The nanobody covers a surface formed by a short strand, a helix and the neighbouring loops of an integrase DNA-binding domain-containing protein from Alcanivorax. All structures and effects on binding described here are computed predictions, not measurements.

Target sequence: MALTSADVRNAEPLKKDYKLRDDKGLYLLVEANGNRTWKFSYRFDGRSKVITLGPCPEVTLAFARQLRDEARELIADGTDPLTRCEKREVFSPSVETFEAVARD

Starting nanobody: EVQLVESGGGLVQPGGSLTLSCAASGFTISDVWSAWYRQAPGKKRELVAGIGISGRTDYMDSVKGRFTISRDNAKNSVYLQMNSLRAEDTAVYYCARFATDPRRGSLRIHWGQGTLVTVSS

Predicted complex (target, then binder):
């Protein structure tokens, strides 16, 4: 059953980390330390992958769902959402953790 | 270098309008998710509006029907049209981009410097 805004608002930390599942691979990870993070679980090229979408509440349920839906459209078209945008960024040591010249 | 430069903030009367602009450089704006956030004094930063790679938009409830986020790919810019402004809209408004970081398996958020909007009679 899909999450409501109230479900997200009322998600309190417990002794152990737990997940609140929305739909279509989106879930909220609620860590015992109080951190709450949107995650999207998917399969690509026969592998299970997870992308961290961002922190709750800064990323809202509605925005997390938009990110999930657009990622799923990329997957359906054969593109891994995790790597799509990185090919176009200019190399910058202050922002980039991967060397652009390693391609080919 | 990734840069986001906001402009268009200012003082406006209740019921007035402003257009915020966010000029992007160092990347293509249509390749990322973009958003406007705001932070009022004493409050946490909150999402106001978002625009996805596909052009889909989303808004916080209190601004629906009054604010419009848009993107101009030719100008490499994102805008926030704010109509029917209210005192509670007073805040510093930030442009943000969400781009993938494959090494961390996450989105990375890059922020602009912010532009002040004051709604006062």
């Amino acid at each position: 059953m899909a999450l409501t805004s109230a479900d997200v608002r009322n998600a309190e930390p417990l002794k152990k980390d737990y997940k609140l599942r929305d739909d279509k691979g989106l879930y909220l990870l609620v860590e015992a330390n109080g951190n709450r993070t949107w995650k999207f679980s998917y399969r690509f090229d026969g592998r299970s992958k997870v992308i961290t979408l961002g922190p709750c509440p800064e990323v809202t349920l509605a925005f997390a769902r938009q990110l999930r839906d657009e990622a799923r459209e990329l997957i359906a078209d054969g593109t891994d959402p995790l790597t799509r945008c990185e090919k176009r960024e200019v190399f910058s040591p202050s922002v980039e953790t991967f060397e652009a010249v390693a391609r080919d | 270098e990734v840069q986001l430069v906001e402009s268009g903030g200012g003082l406006v009367q209740p019921g007035g309008s402003l257009t915020l602009s966010c000029a992007a450089s160092g990347f293509t704006i249509s390749d990322v998710w973009s958003a406007w956030y705001r932070q009022a004094p004493g409050k946490k930063r909150e999402l106001v509006a978002g625009i996805g790679i596909s052009g889909r938009t989303d808004y916080m409830d209190s601004v629906k029907g009054r604010f419009t986020i848009s993107r101009d790919n030719a100008k490499n810019s994102v805008y926030l049209q704010m109509n029917s402004l209210r005192a509670e809209d007073t805040a510093v408004y930030y442009c943000a981009r969400f781009a993938t970081d494959p090494r961390r398996g996450s989105l990375r958020i890059h922020w602009g410097q912010g532009t002040l909007v004051t709604v006062s009679s």

Numbering is sequential along each chain. Initially, CDR3 pairs its backbone with target Thr52, while CDR1 and CDR2 meet the helix around target Glu70 and the loop at Arg84. The binder's framework contributes Tyr37, against target Glu58, and Leu47, against target Thr60 and Phe63.

## Step 1: Ile53Val and Thr100Ser

If Ile53Val in CDR2 and Thr100Ser in CDR3 go ahead, the starting design is predicted to remain much the better binder. Each removes a methyl group, from side chains resting on target Arg84 and Leu82 respectively. The variant cannot be placed reliably, and the two effects are not separable here.

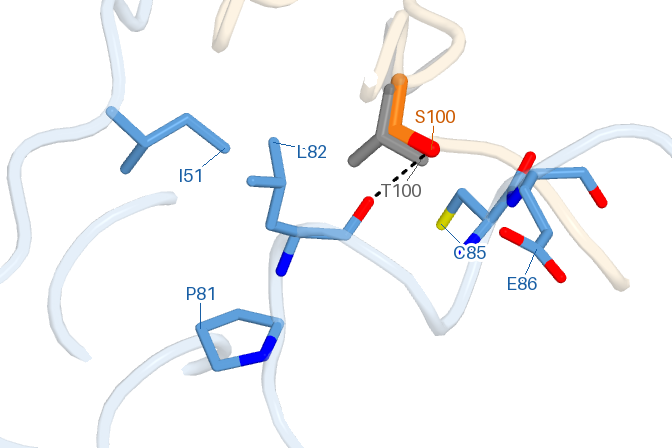
Thr100Ser near target Pro81 and Leu82, with the old side chain gray, the new one orange and target residues blue. Only one of the repeated predictions is pictured each time, with dashes for its possible hydrogen bonds; a bond that most other predictions lack is treated as absent in the text.

## Step 2: Thr100Phe and Ser106Tyr

Thr100Phe with Ser106Tyr is expected to weaken binding greatly. Small CDR3 residues lying against target Leu82 and Thr52 become aromatic, and no dependable pose emerges, perhaps because of crowding.

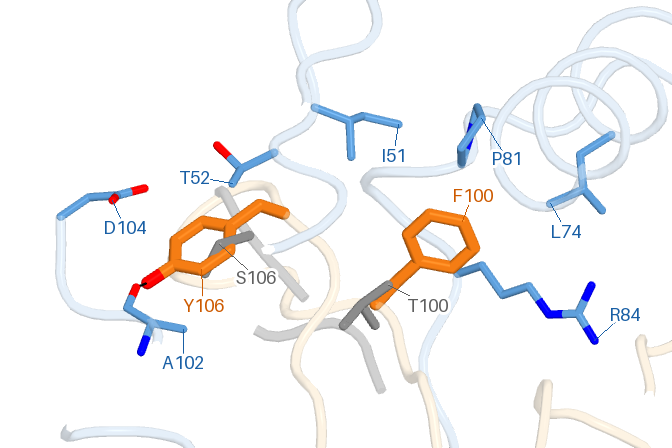
Thr100Phe and Ser106Tyr with target Ile51, Thr52 and Pro81.

## Step 3: Thr100Pro

Thr100Pro is flagged for a predicted affinity gain and enters the working design. Proline gives up threonine's hydrogen bond to the target Leu82 backbone but nestles against both Pro81 and Leu82. Binder Leu107 gains target Ile51, while binder Ile53 leaves target Arg84. The ring plausibly suits this nonpolar patch and stiffens CDR3.

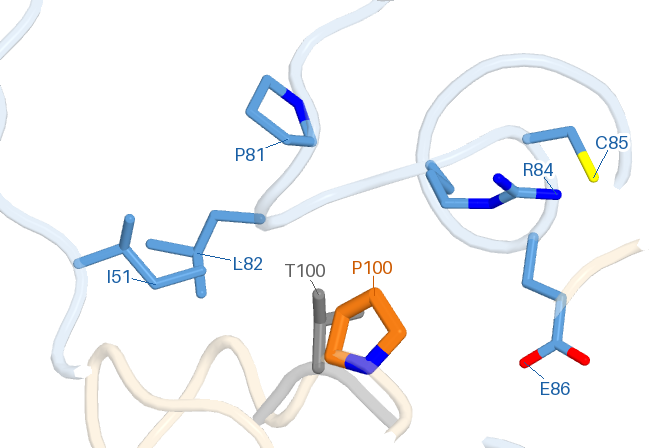
Thr100Pro with target Ile51, Pro81 and Leu82.

## Step 4: Pro100Thr and Asp101Asn

With Pro100Thr and Asp101Asn, modelled binding deteriorates sharply against the working design. The restored threonine only grazes target Pro81 and Leu82, and binder residue 101 stays marginal. Binder Asp31 also loses its backbone hydrogen bond to target Arg84. Removing proline probably contributes, though the lost charge may matter too.

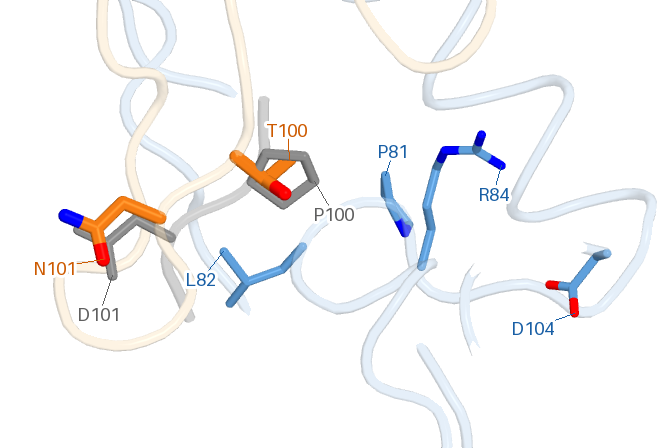
Pro100Thr and Asp101Asn with target Pro81, Leu82 and Arg84.

## Step 5: Phe98Asp

The model estimates that Phe98Asp greatly diminishes binding. This CDR3 ring lies on target Val59 and Phe63, and without it the binder's placement is uncertain. A carboxylate is probably costly to bury against such hydrophobic neighbours.

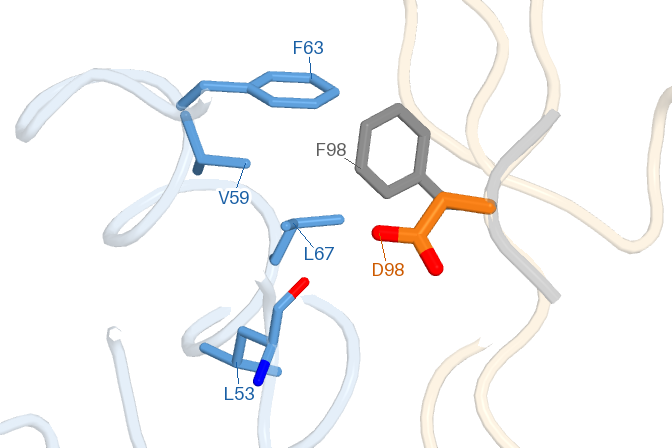
Phe98Asp, laid onto the earlier pose, with target Val59 and Phe63.

## Step 6: Pro100Tyr

The Pro100Tyr variant gives a large predicted affinity loss. No convincing complex replaces the fit of proline against target Pro81 and Leu82. As with the earlier phenylalanine, an aromatic ring may be too large here.

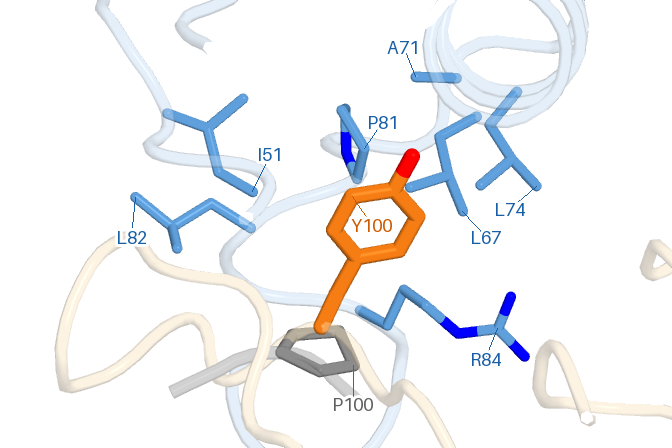
Pro100Tyr, laid onto the earlier pose, with target Pro81 and Leu82.

## Step 7: Gly52Arg

If Gly52Arg is made, the working design is predicted to stay far ahead. This CDR2 glycine just brushes target Gln66 and Glu70. Arginine could in principle pair with the glutamate, but the variant has no reliable pose, suggesting too little room.

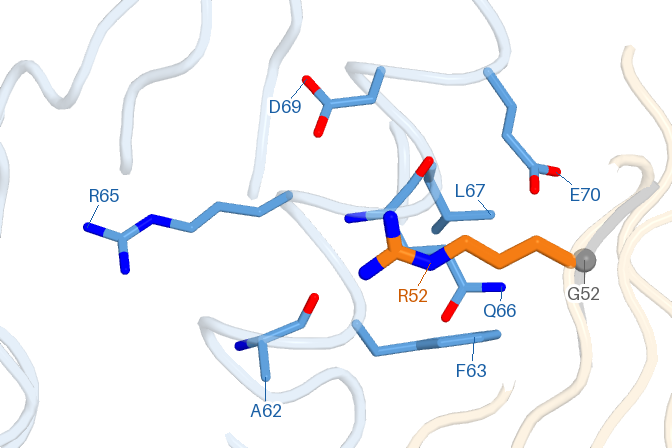
Gly52Arg, laid onto the earlier pose, with target Gln66 and Glu70.

## Step 8: Asp31Glu and Ile109Tyr

Asp31Glu with Ile109Tyr is expected to weaken binding severely. In CDR3, tyrosine hydrogen-bonds to the target Leu53 backbone and covers Gly54, Pro55 and Val59, where isoleucine only skimmed Pro55. However, the binder shifts, and CDR1 residue 31 trades its hold on target Arg84 for a salt bridge to Lys87. New local contacts need not improve the whole interface.

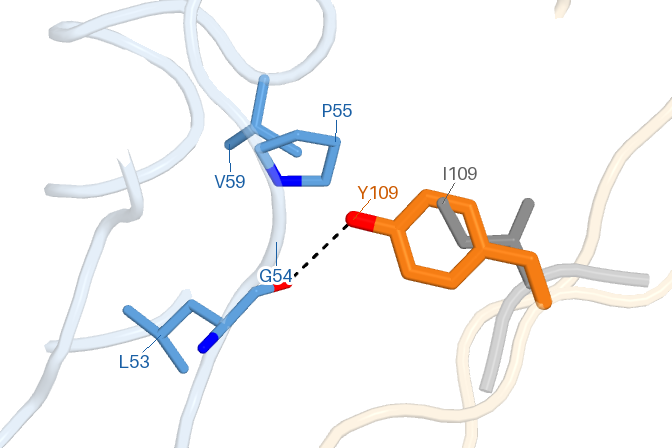
Ile109Tyr with target Leu53, Gly54, Pro55 and Val59.

## Step 9: Ser106Trp

Ser106Trp is flagged for a large predicted loss of affinity. The serine rests on target Thr52, between the binder residues that pair with that strand. Tryptophan leaves the complex poorly defined, possibly because its bulk disrupts the pairing.

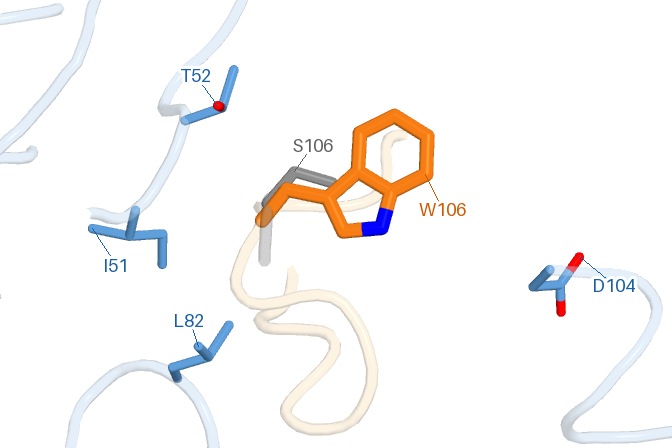
Ser106Trp, laid onto the earlier pose, with target Ile51 and Thr52.

## Step 10: Gly52Lys and Arg108Tyr

With Gly52Lys and Arg108Tyr, computed binding falls far below that of the working design. Arg108 in CDR3 has no lasting target contact, and the variant cannot be positioned with confidence. Step 7 makes crowding by lysine a reasonable suspicion, but neither change is isolated.

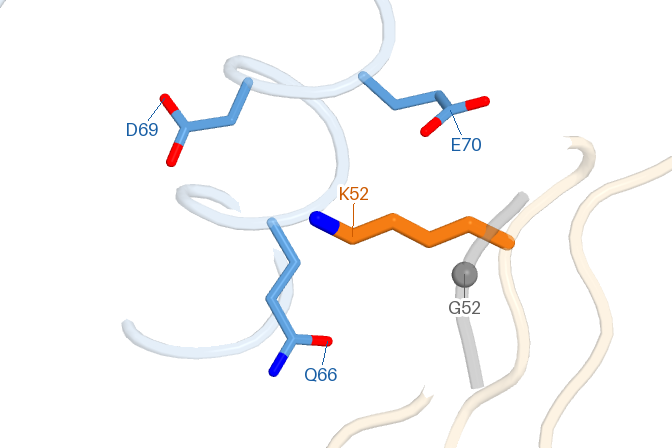
Gly52Lys with target Gln66, Asp69 and Glu70.

## Step 11: Ile53Val

The model estimates that Ile53Val alone sharply diminishes binding. The backbone hydrogen bond to target Glu70 survives, while binder Pro102 loses its packing against target Thr83. These small differences do not explain so large an effect.

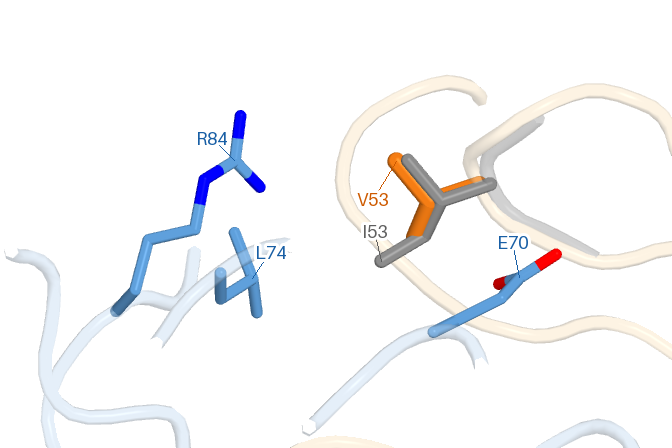
Ile53Val with target Glu70, Leu74 and Arg84.

## Step 12: Arg104Thr

The Arg104Thr variant shows a predicted affinity loss. This CDR3 arginine scarcely reaches target Arg103, and threonine finds no consistent partner, so the contacts offer no explanation.

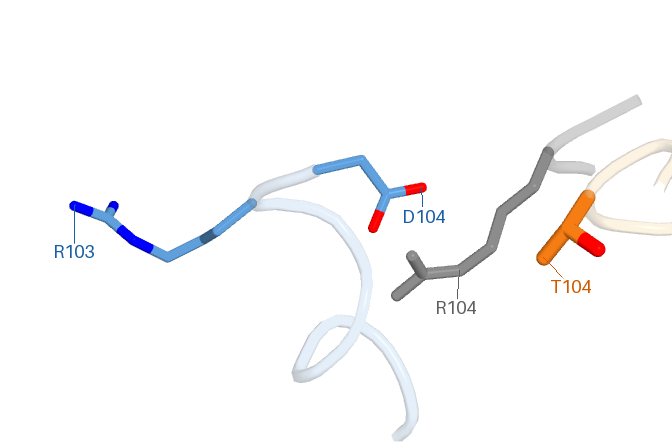
Arg104Thr with target Arg103 and Asp104.

## Step 13: Ile53Leu

If Ile53Leu goes ahead, the working design is predicted to be outperformed, so the change is kept. Leucine retains the backbone hydrogen bond to target Glu70 and adds packing against Arg84, although binder Asp31 loses its salt bridge to that arginine. Branching farther from the backbone may fit this surface better.

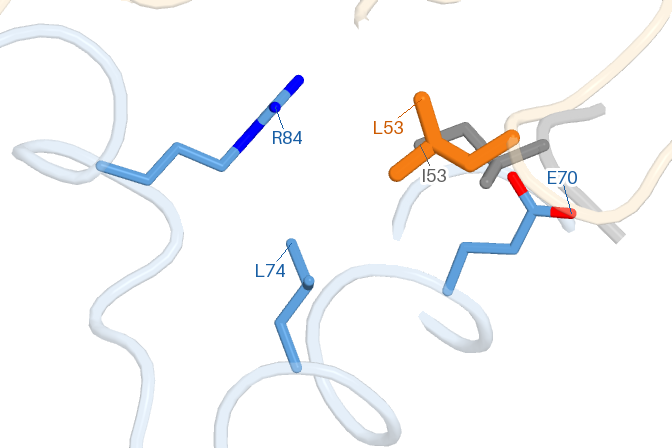
Ile53Leu with target Glu70, Leu74 and Arg84.

## Step 14: Ile109Tyr and His110Leu

Ile109Tyr with His110Leu, both in CDR3, is expected to weaken binding. Tyrosine exchanges contact with target Pro55 for a hydrogen bond to the target Leu53 backbone and packing against target Gly54 and Phe98. Leucine, unlike histidine, engages target Phe91 and Val95. The binder shifts, however, separating its own Phe98 from target Val59 and its Leu107 from target Ile51. These losses may outweigh the gains.

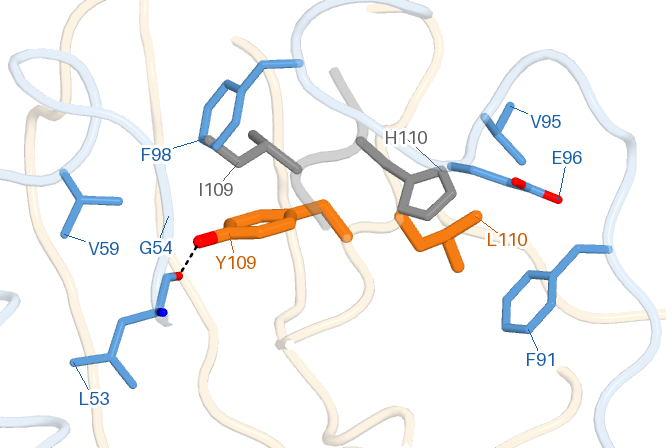
Ile109Tyr and His110Leu with target Leu53, Phe91, Val95 and Phe98.

## Step 15: Val32Asp and Asp58Leu

With Val32Asp and Asp58Leu, modelled binding improves, and both join the working design. CDR1 residue 32 remains at the fringe of target Arg84, whereas Leu58 in CDR2 settles onto target Ala62, which aspartate only grazed. The pose moves, and losses include the hydrogen bond from binder Ser54 to target Glu70. A better nonpolar match is plausible, but neither change can take sole credit.

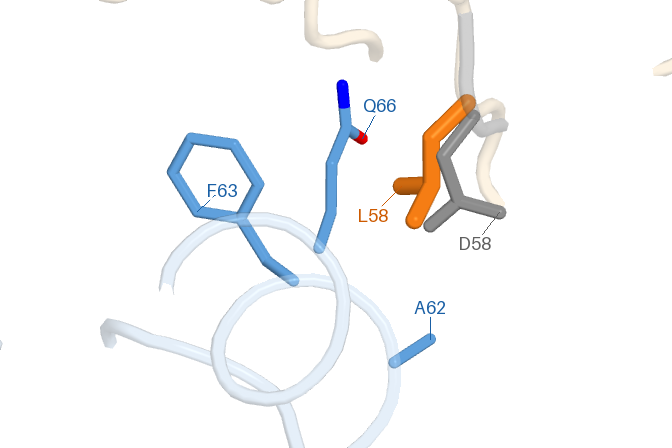
Asp58Leu with target Ala62, Phe63 and Gln66.

## Step 16: Leu53Val

The model estimates that Leu53Val diminishes binding. Binder Leu53 now lies against target Leu74, a contact that valine loses while keeping the backbone hydrogen bond to Glu70. The pose shifts and binder Ser54 regains its bond to target Glu70, apparently without compensating for the shorter side chain.

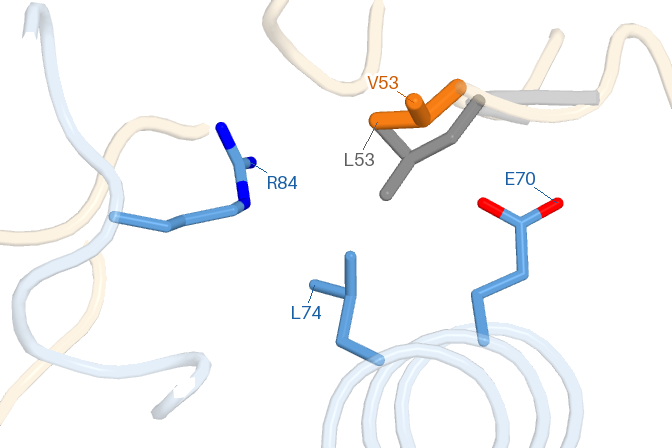
Leu53Val with target Glu70, Leu74 and Arg84.

## What the target wants from a binder

The best design carries Val32Asp, Ile53Leu, Asp58Leu and Thr100Pro. It is predicted to bind far better than the start, through a confidently modelled interface.

Final sequence: EVQLVESGGGLVQPGGSLTLSCAASGFTISDDWSAWYRQAPGKKRELVAGIGLSGRTLYMDSVKGRFTISRDNAKNSVYLQMNSLRAEDTAVYYCARFAPDPRRGSLRIHWGQGTLVTVSS

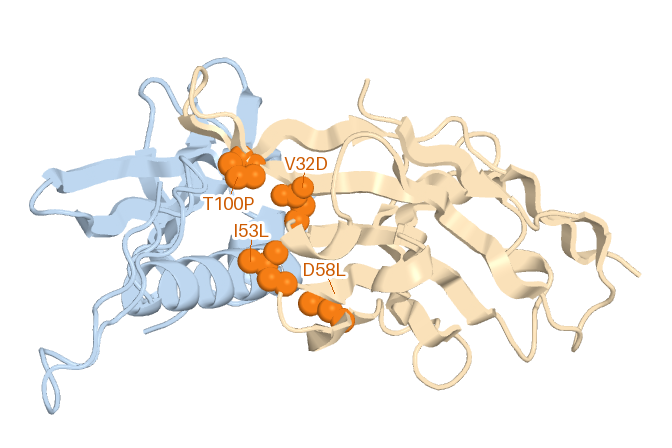
The final complex, with the target pale blue, the binder pale orange and the changed side chains as orange spheres.

The predictions favor hydrophobic cover for the target's helix and strand: binder Phe98 on Val59 and Phe63, Leu47 on Thr60 and Phe63, and Leu107 on Ile51, Leu53 and Leu67. Polar contacts surround this core. Binder Gly105 and Leu107 pair with the target Thr52 backbone, and binder Tyr37 bonds to that of Glu58. Binder Trp33 hydrogen-bonds to target Glu70, while binder Arg56 forms salt bridges with Glu70 and Glu73.

Among the binder residues tried, the predictions prefer proline at 100, leucine at 53, and Leu58 together with Asp32. They disfavor aspartate at 98, valine at 53, threonine for Arg104, long basic side chains in place of Gly52, and aromatics at 100 or in place of Ser106. Extra contacts around 109 and 110 appear not to pay when they draw the binder away from its core.